User: The target is tRNA 2-thiouridine synthesizing protein D from Cellvibrionaceae, and the binder is an antibody Fv. What does the site look like?

Target sequence: MLFSLVINSGPHSLHGGTSYNALQYAQALVRNQHKIHRLFFYGDGVYNLNAQAITPQGEFDLAAAWSTFINENNIDSVVCIAAAARRGVLDESESKRHNKAAPNLLGNSELSGLGQLIEAAATSDRVITFG

Starting Fv: VH: DVQLQESGPSLVKPSQTLSLTCSVTGDSITFVLWSWIRKFPGNRLEYMGYVLDEEETYYNPSLKSRISITRDTSKNQYYLDLNSVTTEDTATYYCANPFQNYWGQGTLVTVSA VL: DIVLTQSPATLSVTPGNSVSLSCRASQSIDKKLHWYQQKSHESPRLLIKYASTRLSGIPSRFRGRGRGTRFRLSINSVETEDFGMYFCQQFNNEGLTFGGGTKLEIK

Co-folded model of the target and the binder:
């Protein structure tokens, strides 16, 4: 089956591992020979793809795990541009446009609008929201 | 199993606000576009809008100044508010996730003096 | 912005015959178009996704095709259960729109 996942929780959310659960679910989908059409990060979920986030020693580095998973499976990973801008997660284009010091979005993901979520919802057999 | 059910008034006077509730039973984790769609007496469908969360909404431009779609995740409900209604707003209103083929039964709302 | 024009508005057919319904977009939408069916006193249901992909359980007599601005829904050997309204819907951007509909009725 073809899935898309929508992640609305950050890596350090107050209620613990919702983003971690999303990663576990995504990994299970691949192990069970399903396909992931798109990952869509919005709301606080955009923080999962902040390359400048530092994971305390001894804790699981969820951002690195997302990056590895996305790269290894060649997954289309999209971050809501409006939610990212409000939260200071920027690619090079947005950083320059807003006179910010540097981009901080992981290079295996891209900023885009709700049209990419609409397409994912229309194309996928299932869309699962975490957060 | 997931079910959607519309509730609210069947009759609203012109200039008032039409308020409807969609109750969702089952696992909401499979839904992303919490939509309202209406069918006019001439069988034309109109996509009114959707909500993802408190920050992300889309409203049909023809309704933009009059429409609000909101959601209460603790009650597993989402809502339609349509302000300043006229007789042209008489329609059957559906809550839906149309891309996943989930639809409420529809509720007829008549706008009449 | 994107207008979908369905034709004909009404199509009368004798069961057993085949029909073709047209949907035209005001600008290219690639294959980003769905087909819905709505029978009397029922909610709409999704038949064809992404212009040509039937949902599970949809009879093979339904066939969608098209890309860009021109789309068709064909029904081979129409059955009595097929009568009702048919709508195309585009999802090329966040501004979702429906076509005006085609009523399929018994001749």
């Amino acid at each position: 089956m073809l899935f898309s996942l929508v992640i609305n929780s950050g890596p350090h959310s107050l209620h613990g591992g919702t983003s971690y659960n999303a990663l576990q679910y995504a990994q299970a989908l691949v192990r069970n020979q399903h396909k992931i059409h798109r990952l869509f990060f919005y709301g606080d979920g955009v923080y999962n793809l902040n390359a400048q986030a530092i994971t305390p020693q001894g804790e699981f580095d969820l951002a690195a795990a997302w990056s590895t998973f996305i790269n290894e499976n060649n997954i289309d990973s999209v971050v809501c541009i409006a939610a990212a801008a409000r939260r200071g997660v920027l690619d090079e284009s947005e950083s320059k446009r807003h006179n910010k010091a540097a981009p901080n979005l992981l290079g295996n993901s891209e900023l885009s609008g709700l049209g990419q979520l609409i397409e994912a919802a229309a194309t996928s057999d299932r869309v699962i929201t975490f957060g | 199993d997931v079910q959607l059910q519309e509730s609210g008034p069947s009759l609203v006077k012109p200039s008032q606000t039409l308020s409807l509730t969609c109750s969702v039973t089952g696992d909401s984790i499979t839904f992303v576009l919490w939509s309202w769609i209406r069918k006019f007496p001439g069988n034309r469908l109109e996509y009114m809008g959707y909500v993802l969360d408190e920050e992300e909404t889309y409203y049909n431009p023809s309704l933009k100044s009059r429409i609000s779609i909101t959601r209460d995740t603790s009650k597993n409900q989402y809502y339609l508010d349509l302000n300043s209604v006229t007789t042209e707003d008489t329609a059957t209103y559906y809550c839906a996730n149309p891309f996943q083929n989930y639809w409420g039964q529809g509720t007829l709302v008549t706008v009449s003096a | 912005d994107i207008v979908l024009t369905q034709s004909p508005a009404t199509l009368s057919v004798t069961p057993g015959n085949s029909v073709s319904l047209s949907c035209r977009a005001s600008q290219s939408i690639d294959k980003k178009l769905h087909w819905y069916q709505q029978k009397s006193h029922e909610s709409p249901r999704l038949l064809i996704k992404y212009a040509s992909t039937r949902l599970s359980g949809i009879p093979s007599r339904f066939r969608g095709r098209g890309r860009g601005t021109r789309f068709r829904l064909s029904i081979n050997s129409v059955e009595t259960e097929d009568f009702g309204m048919y709508f195309c819907q585009q999802f090329n951007n966040e501004g979702l729109t429906f076509g005006g509909g085609t009523k399929l009725e018994i001749k």

Advisor: It includes a largely hydrophobic helical stretch from Leu114 to Thr123, a strand from Arg126 to Thr129, and nearby Val6, Asn8 and Tyr42. All structures and binding outcomes here are computed, not measured. Binder residues carry H: or L: for the heavy or light chain, and target residues have no prefix. Numbering is sequential along each chain, not by an antibody scheme.

User: What does L:F91L in CDR-L3 do in the first round?

Advisor: It is predicted to improve binding and becomes the running best. L:Phe91 rests against Glu119 and Ala122, whereas the smaller leucine only grazes Ile118 and Ala122. The benefit may arise elsewhere: although some contacts disappear, H:Ile29 gains a backbone hydrogen bond to Thr129, H:Leu33 meets Leu117, and H:Tyr50 meets Leu114.

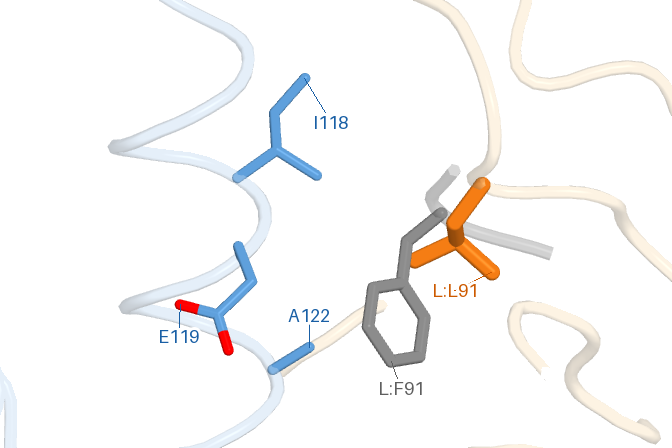
L:F91L is shown with the old side chain gray, the new one orange, and target residues Ile118, Glu119 and Ala122 blue. Throughout, dashed lines are the polar contacts of just the one model drawn; the text follows the consensus of the predictions, so the two can differ.

User: What about H:V32L, H:Y50H, H:L52K and H:D53F together?

Advisor: Computed binding goes down sharply, leaving no reliable pose. In the running best, H:Val32 of CDR-H1 contacts Val127. In CDR-H2, H:Tyr50 lies against Leu114 and Ile118, H:Leu52 against Tyr42 and Leu117, and H:Asp53 against Tyr42. Burying lysine among hydrophobic residues could be costly, but no single substitution can be blamed.

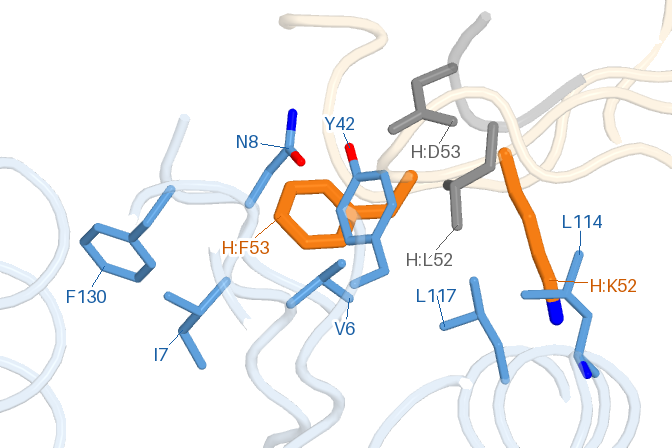
H:D53F and H:L52K are laid onto the earlier design's pose near Val6, Asn8, Tyr42 and Leu117.

User: And H:V32D alone?

Advisor: This variant is a far poorer predicted binder and is dropped. Valine offers Val127 a nonpolar partner, and a charge may be hard to accommodate in these surroundings. With no trustworthy model of the complex, the aspartate's contacts are unknown.

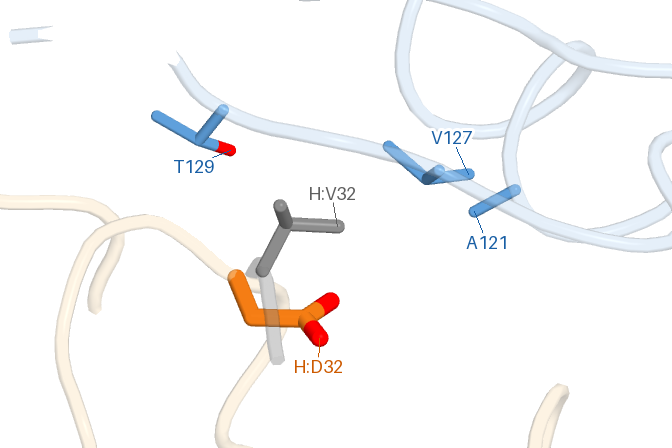
H:V32D is shown with Ala121, Val127 and Thr129.

User: How does L:Y50N in CDR-L2 fare?

Advisor: Predicted binding is reduced, so tyrosine stays. Its ring sits against Ala122, while asparagine only brushes Ala122 and Thr123. Neighboring L:Lys49 also trades its hydrogen bond to the Ala122 backbone for one to that of Ser124. A small polar side chain probably covers this end of the helix less well.

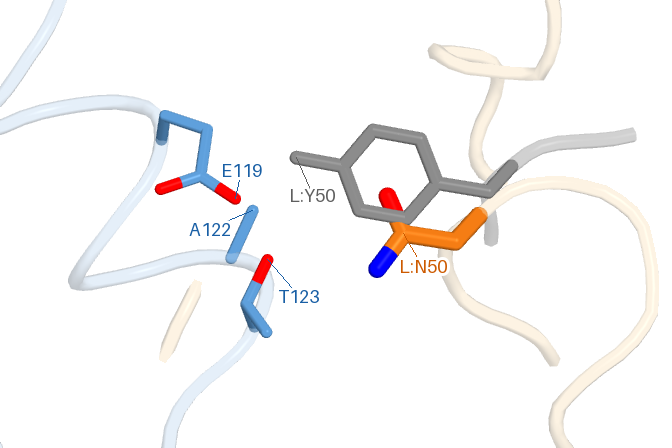
L:Y50N appears beside Glu119, Ala122 and Thr123.

User: What happens with the charge reversal H:D53K?

Advisor: It is predicted to impair binding and is not kept. Aspartate leans on Tyr42, whereas lysine reaches Thr129 and Gly131 and hydrogen bonds to the Gly131 backbone. The heavy-chain contacts gained in the first round vanish, so the new ones may not repay what they displace.

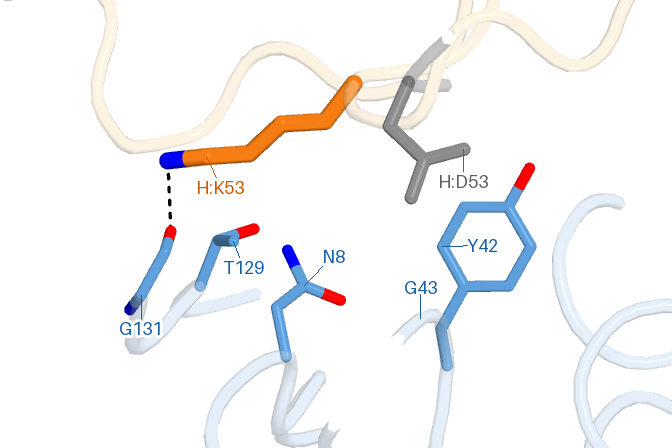
H:D53K is drawn with Asn8, Tyr42, Thr129 and Gly131.

User: And H:E56I, also in CDR-H2?

Advisor: Computed binding goes down, and the running best still carries only L:F91L. Glutamate touches Cys80, hydrogen bonds to the Ala83 backbone and forms a salt bridge with Arg86. Isoleucine replaces these with packing against Tyr42, which here seems too little compensation for the polar interactions.

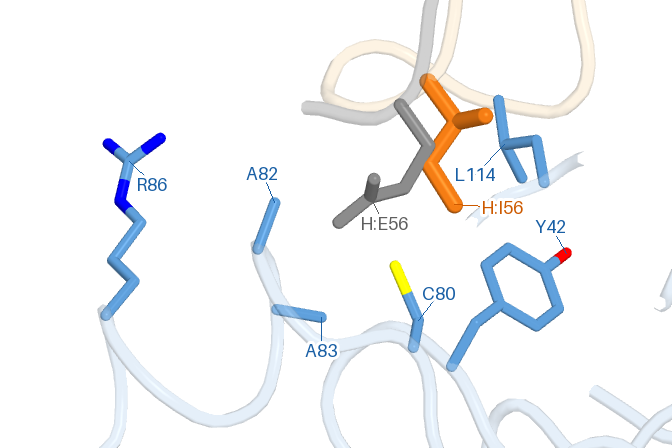
H:E56I is shown among Tyr42, Cys80, Ala83 and Arg86.

User: What comes of combining H:F31Y, H:Y50W, H:E56I and L:L91F?

Advisor: The combination is a better predicted binder, and all four substitutions carry forward. H:Tyr31 grazes Val127, where phenylalanine has no lasting contact. H:Trp50 covers Leu114 and Ile118, as tyrosine does. H:Ile56 again gives up the salt bridge, but now meets Leu114 as well as Tyr42. The restored L:Phe91 sits firmly against Ile118 and Ala122, which leucine only skims.

Elsewhere, H:Asp53 gains hydrogen bonds to Asn8 and Tyr42. Fuller hydrophobic coverage of the helix may explain the result, though this round cannot divide the credit.

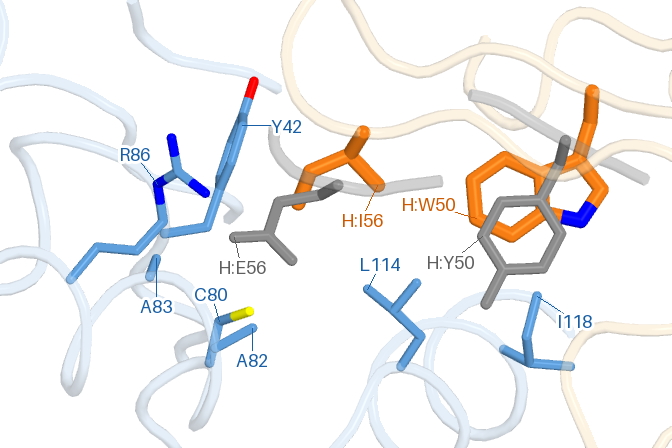
H:E56I and H:Y50W appear with Tyr42, Arg86, Leu114 and Ile118.

User: What does L:L96F in CDR-L3 do?

Advisor: Predicted binding is greatly reduced, so leucine is retained. L:Leu96 nestles against Ile118, but the phenylalanine variant cannot be placed reliably on the target. The rigid, larger ring may crowd this spot or disturb the neighboring loops.

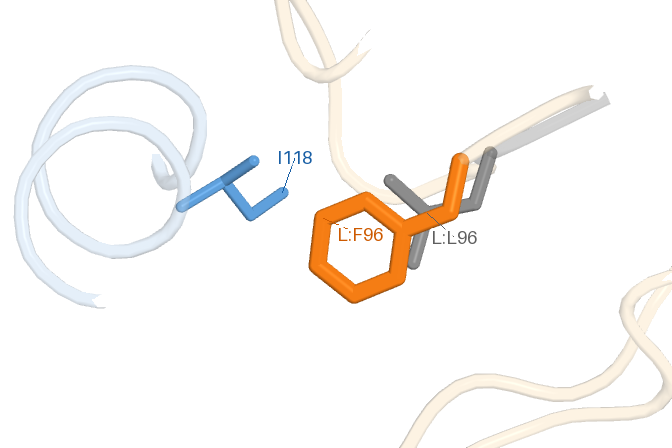
L:L96F is shown next to Ile118.

User: And L:N92K, in the same loop?

Advisor: Computed binding goes up, making this the running best. Neither asparagine nor lysine holds a steady contact with the target. L:Glu94 gains packing against Leu114, while H:Trp50 loses Leu114 and L:Leu96 loses Ile118. These shifts do not clearly explain the gain.

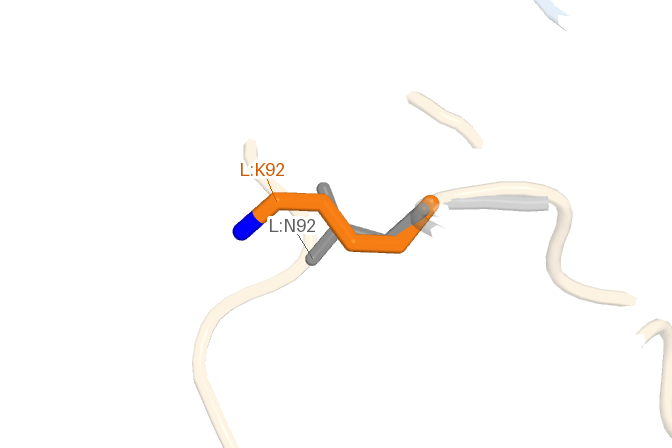
L:N92K is shown with no target residue close enough to draw.

User: What does H:V32D do in this background?

Advisor: Here it is predicted to improve binding, and it is kept. Valine's packing against Val127 gives way to hydrogen bonding with that residue's backbone, including a backbone-to-backbone bond like those between paired strands. CDR-H2 contacts shift too: H:Leu52 leaves Tyr42 for Val6 and Leu117, and H:Asp53 leaves it for Thr129.

The same substitution sharply lowers predicted binding in the third round. The changes adopted since then probably let the loop meet the strand in a way that suits aspartate.

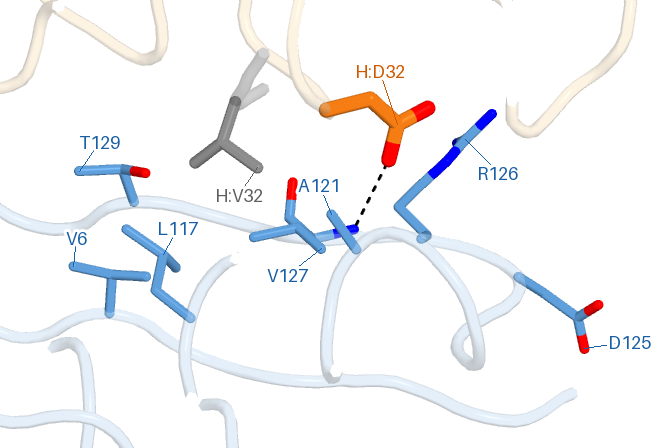
H:V32D is drawn with Val6, Leu117, Arg126, Val127 and Thr129.

User: How about L:N93T in CDR-L3?

Advisor: Predicted binding is essentially unchanged, and the running best stands. Both small polar residues only brush Gly115 and Ile118. The H:Asp53 bond to Asn8 and the L:Tyr50 contact with Ala122 drop out at no evident cost.

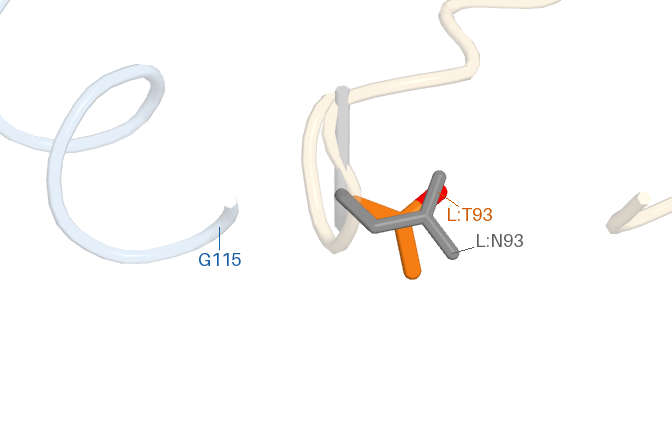
L:N93T appears near Gly115.

User: What about H:T30I, H:D32F, H:L33K and L:Y50H together?

Advisor: They make a much poorer predicted binder with no dependable pose, and none is kept. In the running best, H:Thr30 grazes Val127, H:Asp32 bonds to its backbone, and H:Leu33 skims Ile118 and Ala121. L:Tyr50 rests on Ala122 and hydrogen bonds to Thr123. Bulk beside the strand or charge beside the helix could be responsible, but the effects cannot be separated.

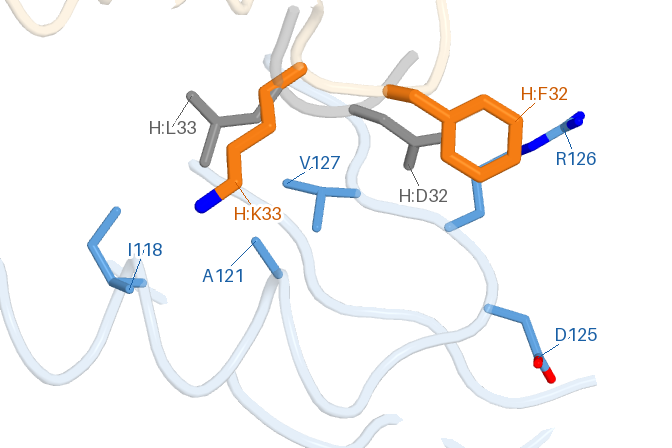
H:D32F and H:L33K are laid onto the earlier design's pose near Ile118, Ala121, Arg126 and Val127.

User: And H:L33S by itself, in CDR-H1?

Advisor: Computed binding goes down, so leucine remains. Both residues touch Ile118 and Ala121 only lightly, and the variant even gains a salt bridge from H:Asp32 to Arg126. The contacts leave the result unexplained, though leucine may support the loop or shield the helix from water.

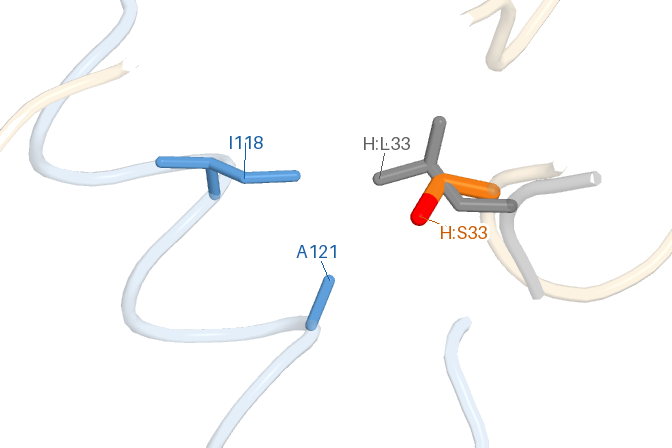
H:L33S is shown beside Ile118 and Ala121.

User: What does the reversion H:W50Y do?

Advisor: It is predicted to impair binding, and tryptophan stays. Either ring lies against Ile118. L:Tyr50 loses Ala122, but other contacts appear, including L:Leu96 with Ile118, so the cause is not obvious. This round does isolate a preference for tryptophan in this background, perhaps because it buries more hydrophobic surface.

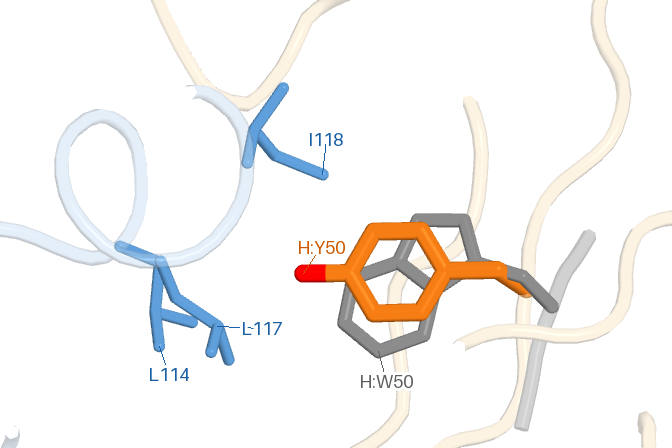
H:W50Y is drawn with Leu114, Leu117 and Ile118.

User: How does H:F99P in CDR-H3 fare?

Advisor: Predicted binding is reduced by a large margin, and the substitution is discarded. Phenylalanine spans Ile118, Ala121 and Ala122, while proline reaches only Ala122. The small alanines probably leave room for a broad ring to lie close to the helix. Proline cannot fill that space and may also reshape the loop.

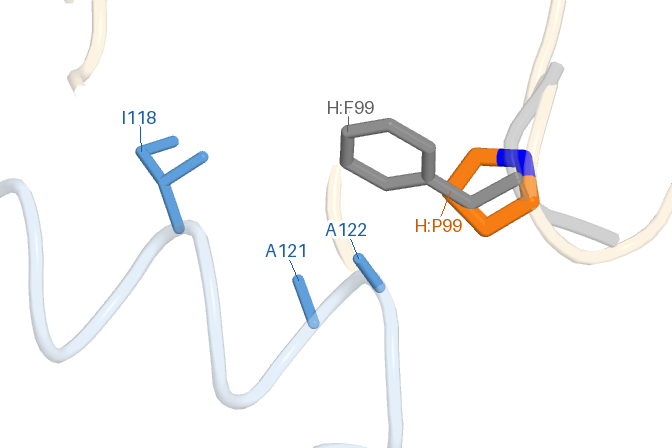
H:F99P appears with Ile118, Ala121 and Ala122.

User: And L:K32R in CDR-L1?

Advisor: Computed binding stays about level, so lysine is retained. Arginine settles against Glu119, which lysine only grazes, while H:Asp53 loses its bond to Asn8. The charge is conserved, and the closer contact brings no clear net benefit.

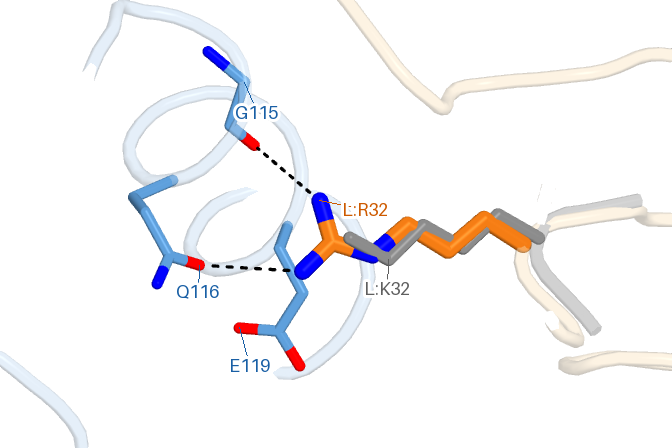
L:K32R is shown near Gly115, Gln116 and Glu119.

User: Which design is best overall?

Advisor: The design from the tenth round is the best, and it is a far better predicted binder than the start. It carries H:F31Y, H:V32D, H:Y50W, H:E56I and L:N92K, and its interface is modelled with confidence.

Final Fv: VH: DVQLQESGPSLVKPSQTLSLTCSVTGDSITYDLWSWIRKFPGNRLEYMGWVLDEEITYYNPSLKSRISITRDTSKNQYYLDLNSVTTEDTATYYCANPFQNYWGQGTLVTVSA VL: DIVLTQSPATLSVTPGNSVSLSCRASQSIDKKLHWYQQKSHESPRLLIKYASTRLSGIPSRFRGRGRGTRFRLSINSVETEDFGMYFCQQFKNEGLTFGGGTKLEIK

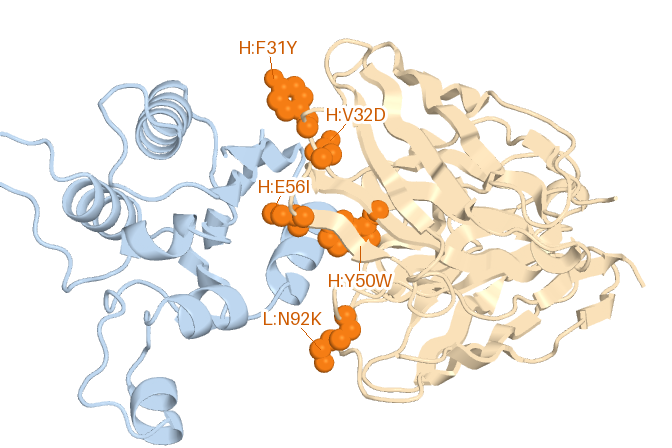
The whole final complex is shown with the target pale blue, the binder pale orange, and side chains that differ from the start as orange spheres.

User: What does this target want from a binder?

Advisor: The predictions favor aromatic coverage of the helix: H:Phe99 across Ile118, Ala121 and Ala122, H:Trp50 on Ile118, and L:Tyr50 at Ala122 and Thr123. A smaller side chain at any of these lowers computed binding. L:Phe91 joins this patch, although leucine is preferred there in the starting background.

Along the strand, they favor H:Asp32 hydrogen bonding to the Val127 backbone, but only in suitable surroundings. Beside it, H:Tyr31 lies against Arg126 and Ile128, and H:Asp27 forms a salt bridge with Arg126. CDR-H2 supplies hydrophobic H:Leu52 for Val6 and Leu117, H:Ile56 for Tyr42, and polar H:Asp53 for Asn8. H:Leu33 and L:Lys92 are favored despite little or no direct contact.

The predictions argue against proline at H:99, phenylalanine at L:96, serine at H:33, asparagine at L:50 and lysine at H:53. They also caution against transferring H:Asp32 or H:Ile56 alone, since each reduces predicted binding in an earlier background.